# Substitutions at the interface of a minibinder and TonB

The starting design was a 63-residue, three-helix minibinder, modelled lying across strands and neighbouring helices of the protein TonB from Flavobacterium. All structures and binding outcomes described here were computed, not measured.

Target sequence: MIKKMLFVLALILKANISWSQEITVTKEEVIKEEIVPFPVLEDVPVFPGCEEEARNKKLTCFQEKLSEHISKNFNYPKEARKKKIQGRVSVIFVINAEGKIEIISTKVPEGCELLETEAIRIISLLPKMEPGKFRGETVSTKYLQPIIFNLK

Starting design: SLKEEIVRILKKEVSKYGLKDVEAQTILFGPMLAPYVRDNGLDLSAEDLMEIIHMFKAIVEAE

The binder's second helix formed the middle of the interface. Its Ile27 sat against TonB's Ile92, Lys142, Tyr143 and Leu144, and its Glu23 made a salt bridge with TonB's Lys142. From the first helix, Tyr17 reached TonB's Arg88 and Pro146, while the third helix covered a nonpolar patch formed by TonB's Pro37, Pro39, Val40 and Phe134. This design served as the first lead, and every substitution was made in the binder.

## Asp21 to Glu and Arg38 to Lys

With Asp21 to Glu and Arg38 to Lys, predicted binding dropped sharply. Asp21, in a loop, had formed a salt bridge with TonB's Lys107, and Arg38, in the second helix, had hydrogen-bonded to TonB's Thr60. Both substitutions preserved charge, yet the mutant could not be placed reliably on the target, so the cause remained unclear.

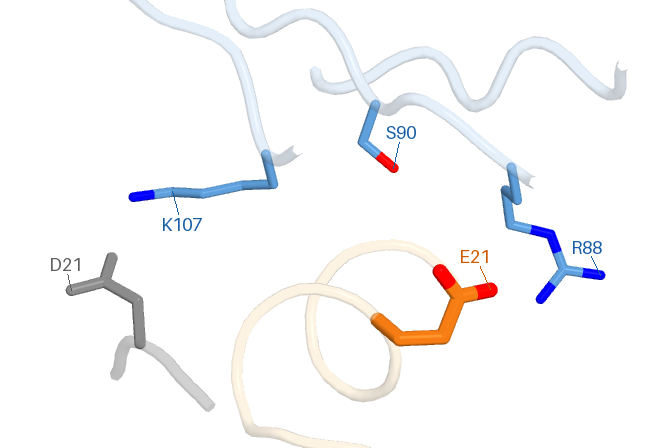
Asp21 to Glu laid onto the earlier pose, with the old side chain gray, the new one orange, and TonB's Arg88, Ser90 and Lys107 blue. In every panel, a dashed line is a polar contact in that particular model; the discussion ignores those that don't recur across predictions.

## Leu28 to Phe and Arg38 to His

Carrying Leu28 to Phe and Arg38 to His, the mutant was predicted to bind more strongly, and it became the current lead. In the second helix, the larger Phe28 kept leucine's contact with TonB's Leu144 and extended to Pro146. His38 hydrogen-bonded to the backbone of TonB's Asn56 in place of the bond to Thr60. Either substitution could have contributed.

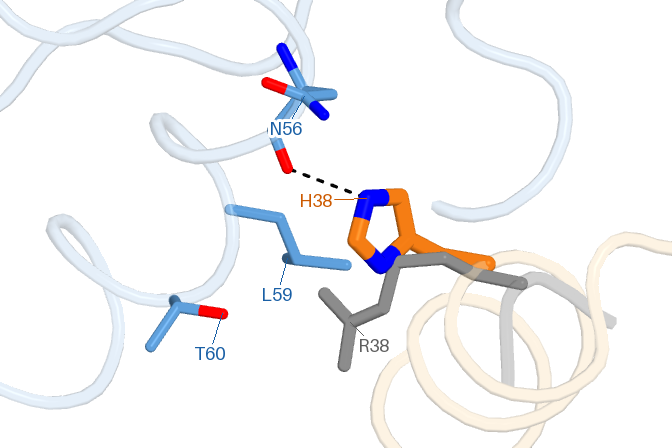
Arg38 to His beside TonB's Asn56, Leu59 and Thr60.

## Leu19 to Pro and Ala34 to Lys

In the presence of Leu19 to Pro and Ala34 to Lys, modelled binding appeared greatly diminished. Loop position 19 still touched TonB's Leu144. In the second helix, Lys34 traded alanine's contact with TonB's Phe38 and Pro39 for a hydrogen bond to the Leu41 backbone. The binder also lost the Tyr17 contacts and the His38 hydrogen bond. A stiffened loop or a long, charged side chain in a snug site may have disturbed the fit.

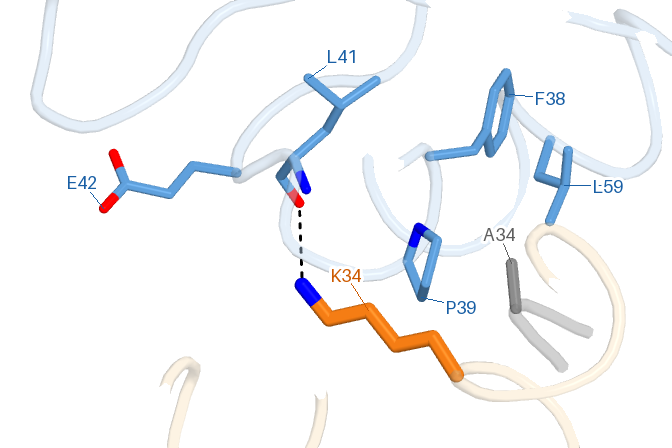
Ala34 to Lys among TonB's Phe38, Pro39, Leu41, Glu42 and Leu59.

## His38 to Asn

Against the current lead, the His38 to Asn mutant lost heavily on predicted affinity. The hydrogen bond to the backbone of TonB's Asn56 disappeared, and asparagine found no lasting partner. In this background, that probably left this end of the second helix poorly anchored.

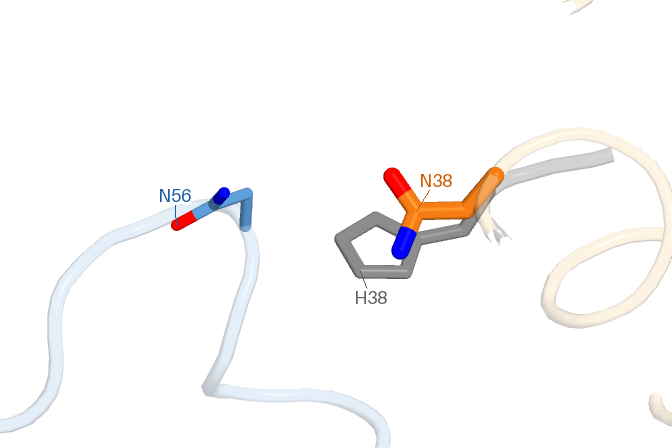
His38 to Asn near TonB's Asn56.

## Pro35 to Arg

With Pro35 to Arg, computed binding rose sharply, and the mutant became the current lead. Arginine kept the contact with TonB's Leu59 and added a hydrogen bond to Gln63, while the binder's Pro31 regained contact with TonB's Phe38. Proline lacks the backbone hydrogen needed for helical bonding, so removing it from the second helix may have mattered as much as the new bond.

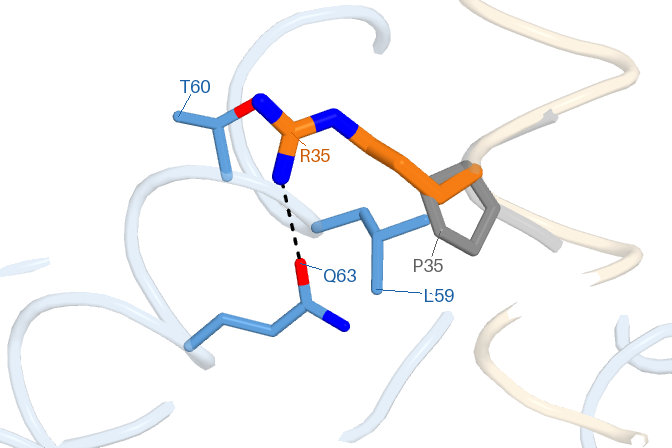
Pro35 to Arg beside TonB's Leu59, Thr60 and Gln63.

## Lys16 to Ser, Leu33 to Tyr and Ala34 to His

Carrying Lys16 to Ser, Leu33 to Tyr and Ala34 to His, the design was expected to bind far more weakly than the current lead. In the first helix, Ser16 lost lysine's glancing contact with TonB's Arg88. In the second, Tyr33 stayed on TonB's Pro39, while His34 reached beyond alanine's partners to TonB's Val44, Leu59 and the Leu41 backbone. The binder shifted, pulling its Tyr17 off the target. Despite the added contacts, the extra bulk may have prevented the helix from seating well.

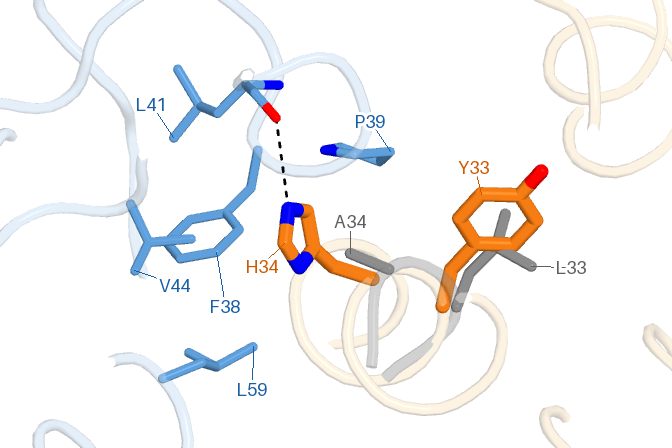
Ala34 to His and Leu33 to Tyr near TonB's Phe38, Pro39, Leu41, Val44 and Leu59, with the old binder laid onto the new pose.

## Pro31 to Gln, Arg35 to Leu and Ala46 to Val

With Pro31 to Gln, Arg35 to Leu and Ala46 to Val present, predicted binding appeared essentially unaffected, and the lead stayed. Gln31, in the second helix, added a hydrogen bond to the backbone of TonB's Leu144. Leu35 touched TonB's Leu59 and Gln63 without arginine's hydrogen bond. In the third helix, Val46 added TonB's Val40 to its Phe134 contact, but neighbouring Glu47 lost a salt bridge to TonB's Arg135. Gains and losses may have cancelled.

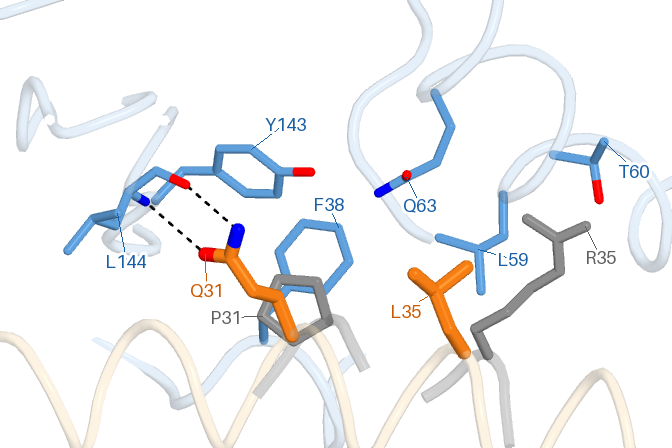
Pro31 to Gln and Arg35 to Leu with TonB's Phe38, Leu59, Gln63, Tyr143 and Leu144.

## Tyr17 to Met and Gly30 to Ile

The mutant combining Tyr17 to Met and Gly30 to Ile fell far behind the current lead on computed affinity. No dependable bound arrangement emerged. Gly30, in the second helix, had only grazed TonB's Phe38 and Pro39, so a branched side chain may not have fitted, although the loss of the Tyr17 ring could also have contributed.

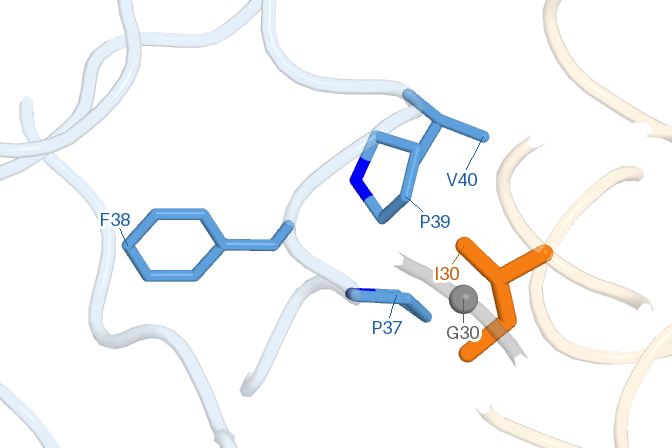
Gly30 to Ile beside TonB's Pro37, Phe38, Pro39 and Val40.

## Phe28 to Leu

After Phe28 to Leu, modelled binding held steady, and the lead kept Phe28. Leucine retained TonB's Leu144 but lost Pro146, while the binder's Lys16 backbone gained a hydrogen bond to TonB's Arg88. The ring seemed dispensable, suggesting that His38 had mattered more when the two arrived together.

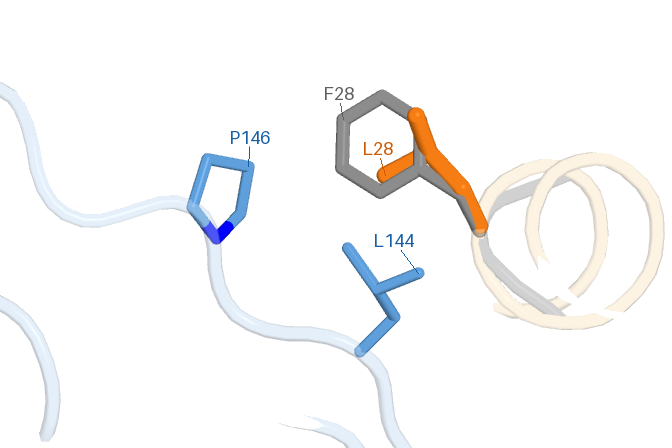
Phe28 to Leu beside TonB's Leu144 and Pro146.

## Asp48 to Glu

Carrying Asp48 to Glu, the mutant was predicted to bind much like the current lead and was not retained. Neither acid made a persistent target contact from this third-helix position, consistent with the lack of effect.

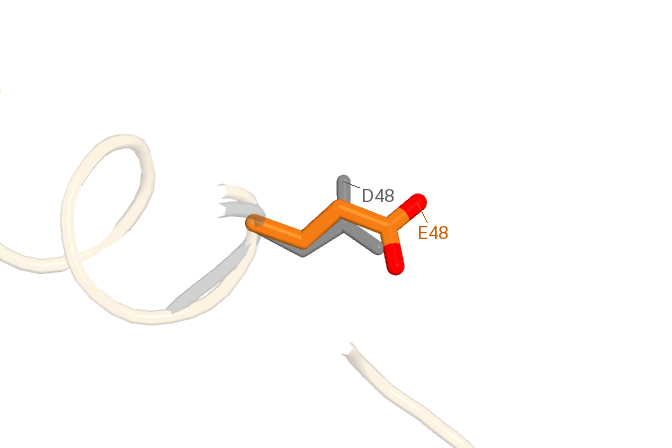
Asp48 to Glu, with no TonB residue close enough to be drawn.

## Leu19 to His

In the presence of Leu19 to His, computed binding appeared diminished. Leucine had rested against TonB's Lys107 and Leu144, whereas histidine kept Leu144 and hydrogen-bonded to TonB's Ser90. The binder's Asp21 gained a salt bridge to TonB's Lys107, and its His38 lost packing against TonB's Asn56. The new polar interactions probably did not repay the cost of removing water from a more polar side chain.

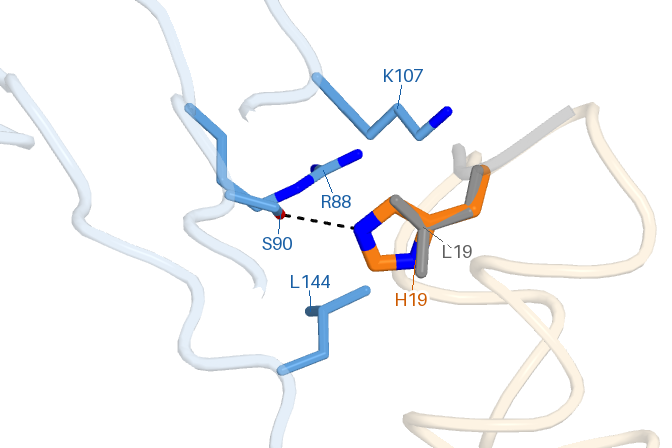
Leu19 to His among TonB's Arg88, Ser90, Lys107 and Leu144.

## Ala24 to Met and Ile27 to Glu

Against the current lead, the mutant with Ala24 to Met and Ile27 to Glu lost by a wide margin on predicted affinity. In the second helix, Met24 extended from TonB's Lys107 onto Ile92 and Leu144, and Glu27 lost isoleucine's contact with TonB's Tyr143. The binder's Leu19 also came away from the target. Burying a charge on a largely nonpolar surface was a plausible cause, as was crowding by methionine.

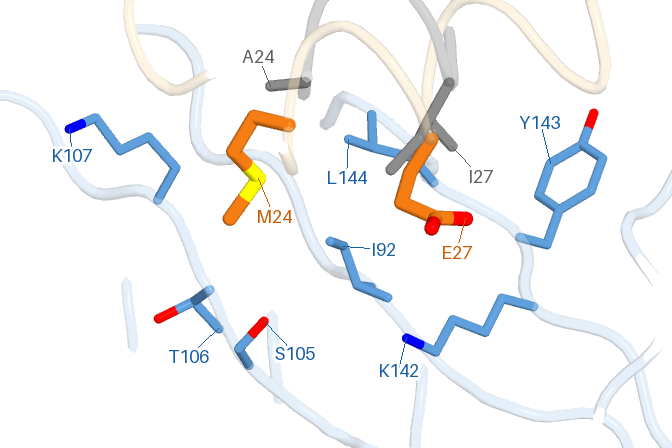
Ile27 to Glu and Ala24 to Met against TonB's Ile92, Lys107, Lys142, Tyr143 and Leu144.

## Tyr17 to Asn

With Tyr17 to Asn, predicted binding stayed about level, and the lead kept tyrosine. Asparagine gave up TonB's Pro146 but remained against Arg88 and hydrogen-bonded to it. A polar contact could apparently stand in for the ring's broader coverage.

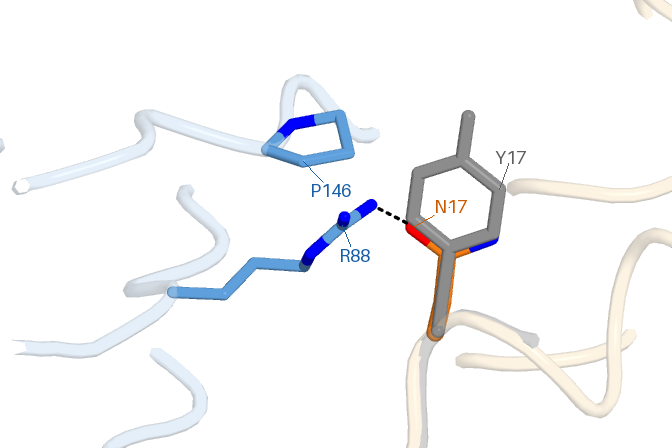
Tyr17 to Asn near TonB's Arg88 and Pro146.

## Phe28 to Leu, Pro31 to Asn and His38 to Asn

Carrying Phe28 to Leu, Pro31 to Asn and His38 to Asn, the mutant was expected to be a stronger binder, and it became the current lead. Leu28 again let go of TonB's Pro146. Asn31 left TonB's Phe38, kept Tyr143 and hydrogen-bonded to the Leu144 backbone. Asn38 lost TonB's Asn56 but settled against Leu59.

An amide suits exposed strand backbone, making Asn31 a plausible contributor, though it was never tested alone. His38 to Asn had earlier been very costly, so its effect seemed to depend on its neighbours, which now included Asn31 and Arg35 in place of prolines.

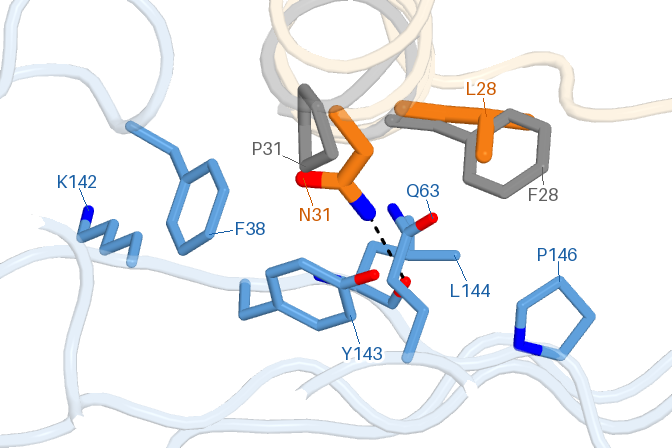
Pro31 to Asn and Phe28 to Leu with TonB's Phe38, Tyr143, Leu144 and Pro146.

## Tyr17 to His, Asn31 to Gln and Arg35 to Gln

With Tyr17 to His, Asn31 to Gln and Arg35 to Gln present, modelled binding appeared little changed, and the lead stood. His17 kept tyrosine's partners, Gln31 preserved the bond to TonB's Leu144 backbone, and Gln35 preserved the bond to TonB's Gln63. Each replacement seemed to do its predecessor's job, although the binder's Lys16, Leu28 and Asn38 lost contacts.

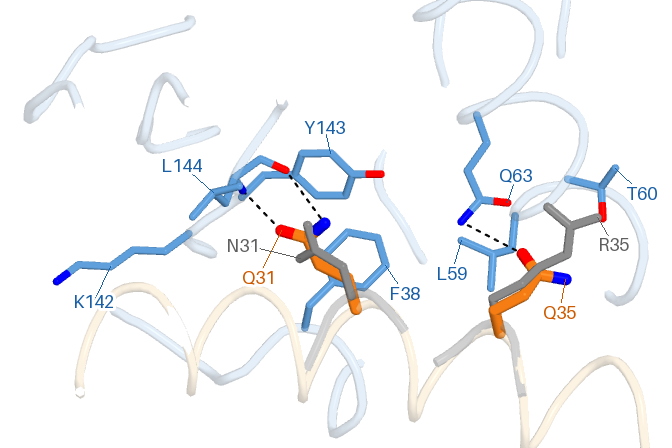
Asn31 to Gln and Arg35 to Gln near TonB's Leu59, Gln63, Tyr143 and Leu144.

## Asn38 to Gln

The Asn38 to Gln mutant roughly tied with the current lead on computed affinity and was not carried forward. The longer amide stayed on TonB's Leu59 and added a hydrogen bond to Thr60, which may merely have replaced a bond to water.

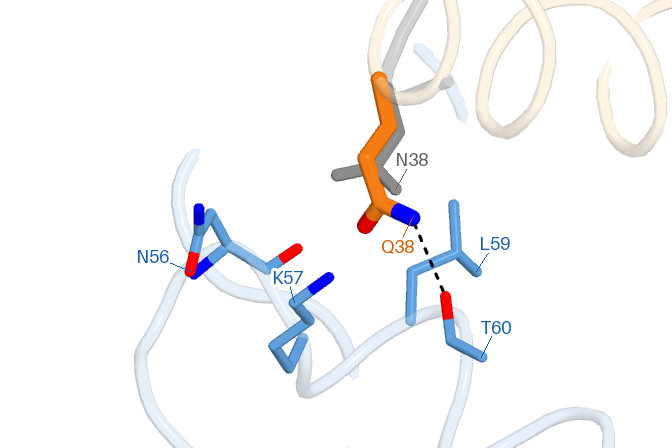
Asn38 to Gln beside TonB's Asn56, Lys57, Leu59 and Thr60.

## Asn31 to Gln and Arg35 to Lys

After Asn31 to Gln and Arg35 to Lys, predicted binding held steady, leaving the lead in place. Gln31 kept the bond to TonB's Leu144 backbone and also touched Phe38. Lys35 remained on TonB's Leu59 but bonded to Thr60 instead of Gln63, while the binder's Asn38 moved from TonB's Leu59 to the Asn56 backbone. This polar region appeared to accept several arrangements.

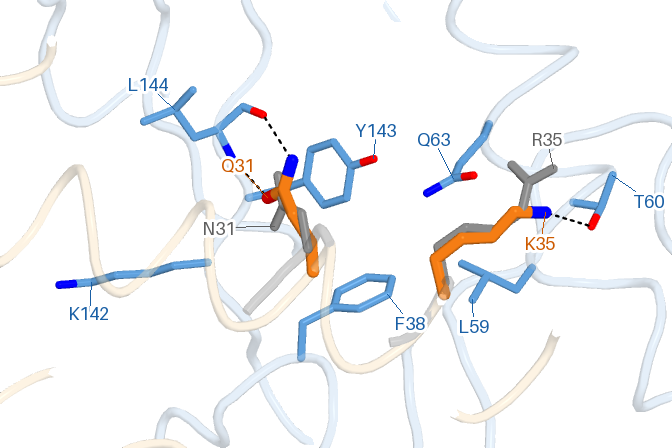
Asn31 to Gln and Arg35 to Lys with TonB's Phe38, Leu59, Thr60, Gln63 and Leu144.

## The best design and what TonB wants from a binder

The best design overall came from combining Phe28 to Leu, Pro31 to Asn and His38 to Asn. With Leu28 restored, it differed from the start by Pro31 to Asn, Pro35 to Arg and Arg38 to Asn. It was predicted to bind far better than the starting design, through a confidently modelled interface.

Final design: SLKEEIVRILKKEVSKYGLKDVEAQTILFGNMLARYVNDNGLDLSAEDLMEIIHMFKAIVEAE

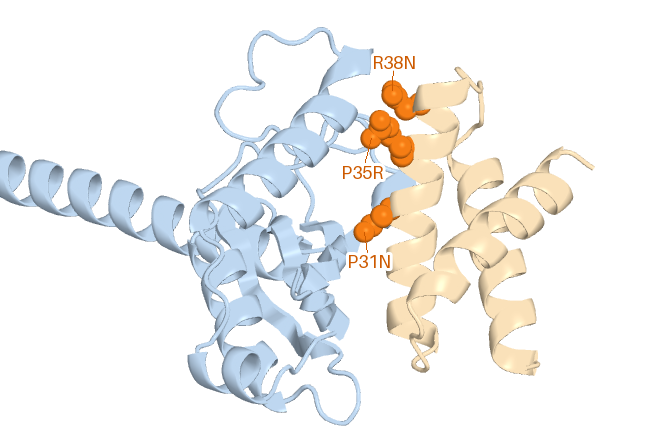
The whole final complex, with TonB pale blue, the binder pale orange, and side chains that differ from the start as orange spheres.

The predictions favored a nonpolar core, with the binder's Leu19, Ile27 and either leucine or phenylalanine at 28 against TonB's strands. The binder's Leu49, Met50 and Ile53 covered the patch around TonB's Pro37, Pro39 and Val40, though they were never varied.

Around that core, they favored an amide at binder position 31 to meet TonB's Leu144 backbone. The clearest single gain came from replacing the binder's Pro35 with arginine, which lay along TonB's Leu59 and reached a polar partner; glutamine and lysine served comparably in combination mutants. Binder position 17 accepted a ring or an amide beside TonB's Arg88, while the preference at 38 depended on its surroundings.

The predictions argued against histidine at binder position 19. They also suggested keeping the binder's Ala24, Gly30 and Ala34 small and avoiding proline at 19, charge at 27 and the pairing of Glu21 with Lys38, although these warnings all came from mutants with more than one substitution.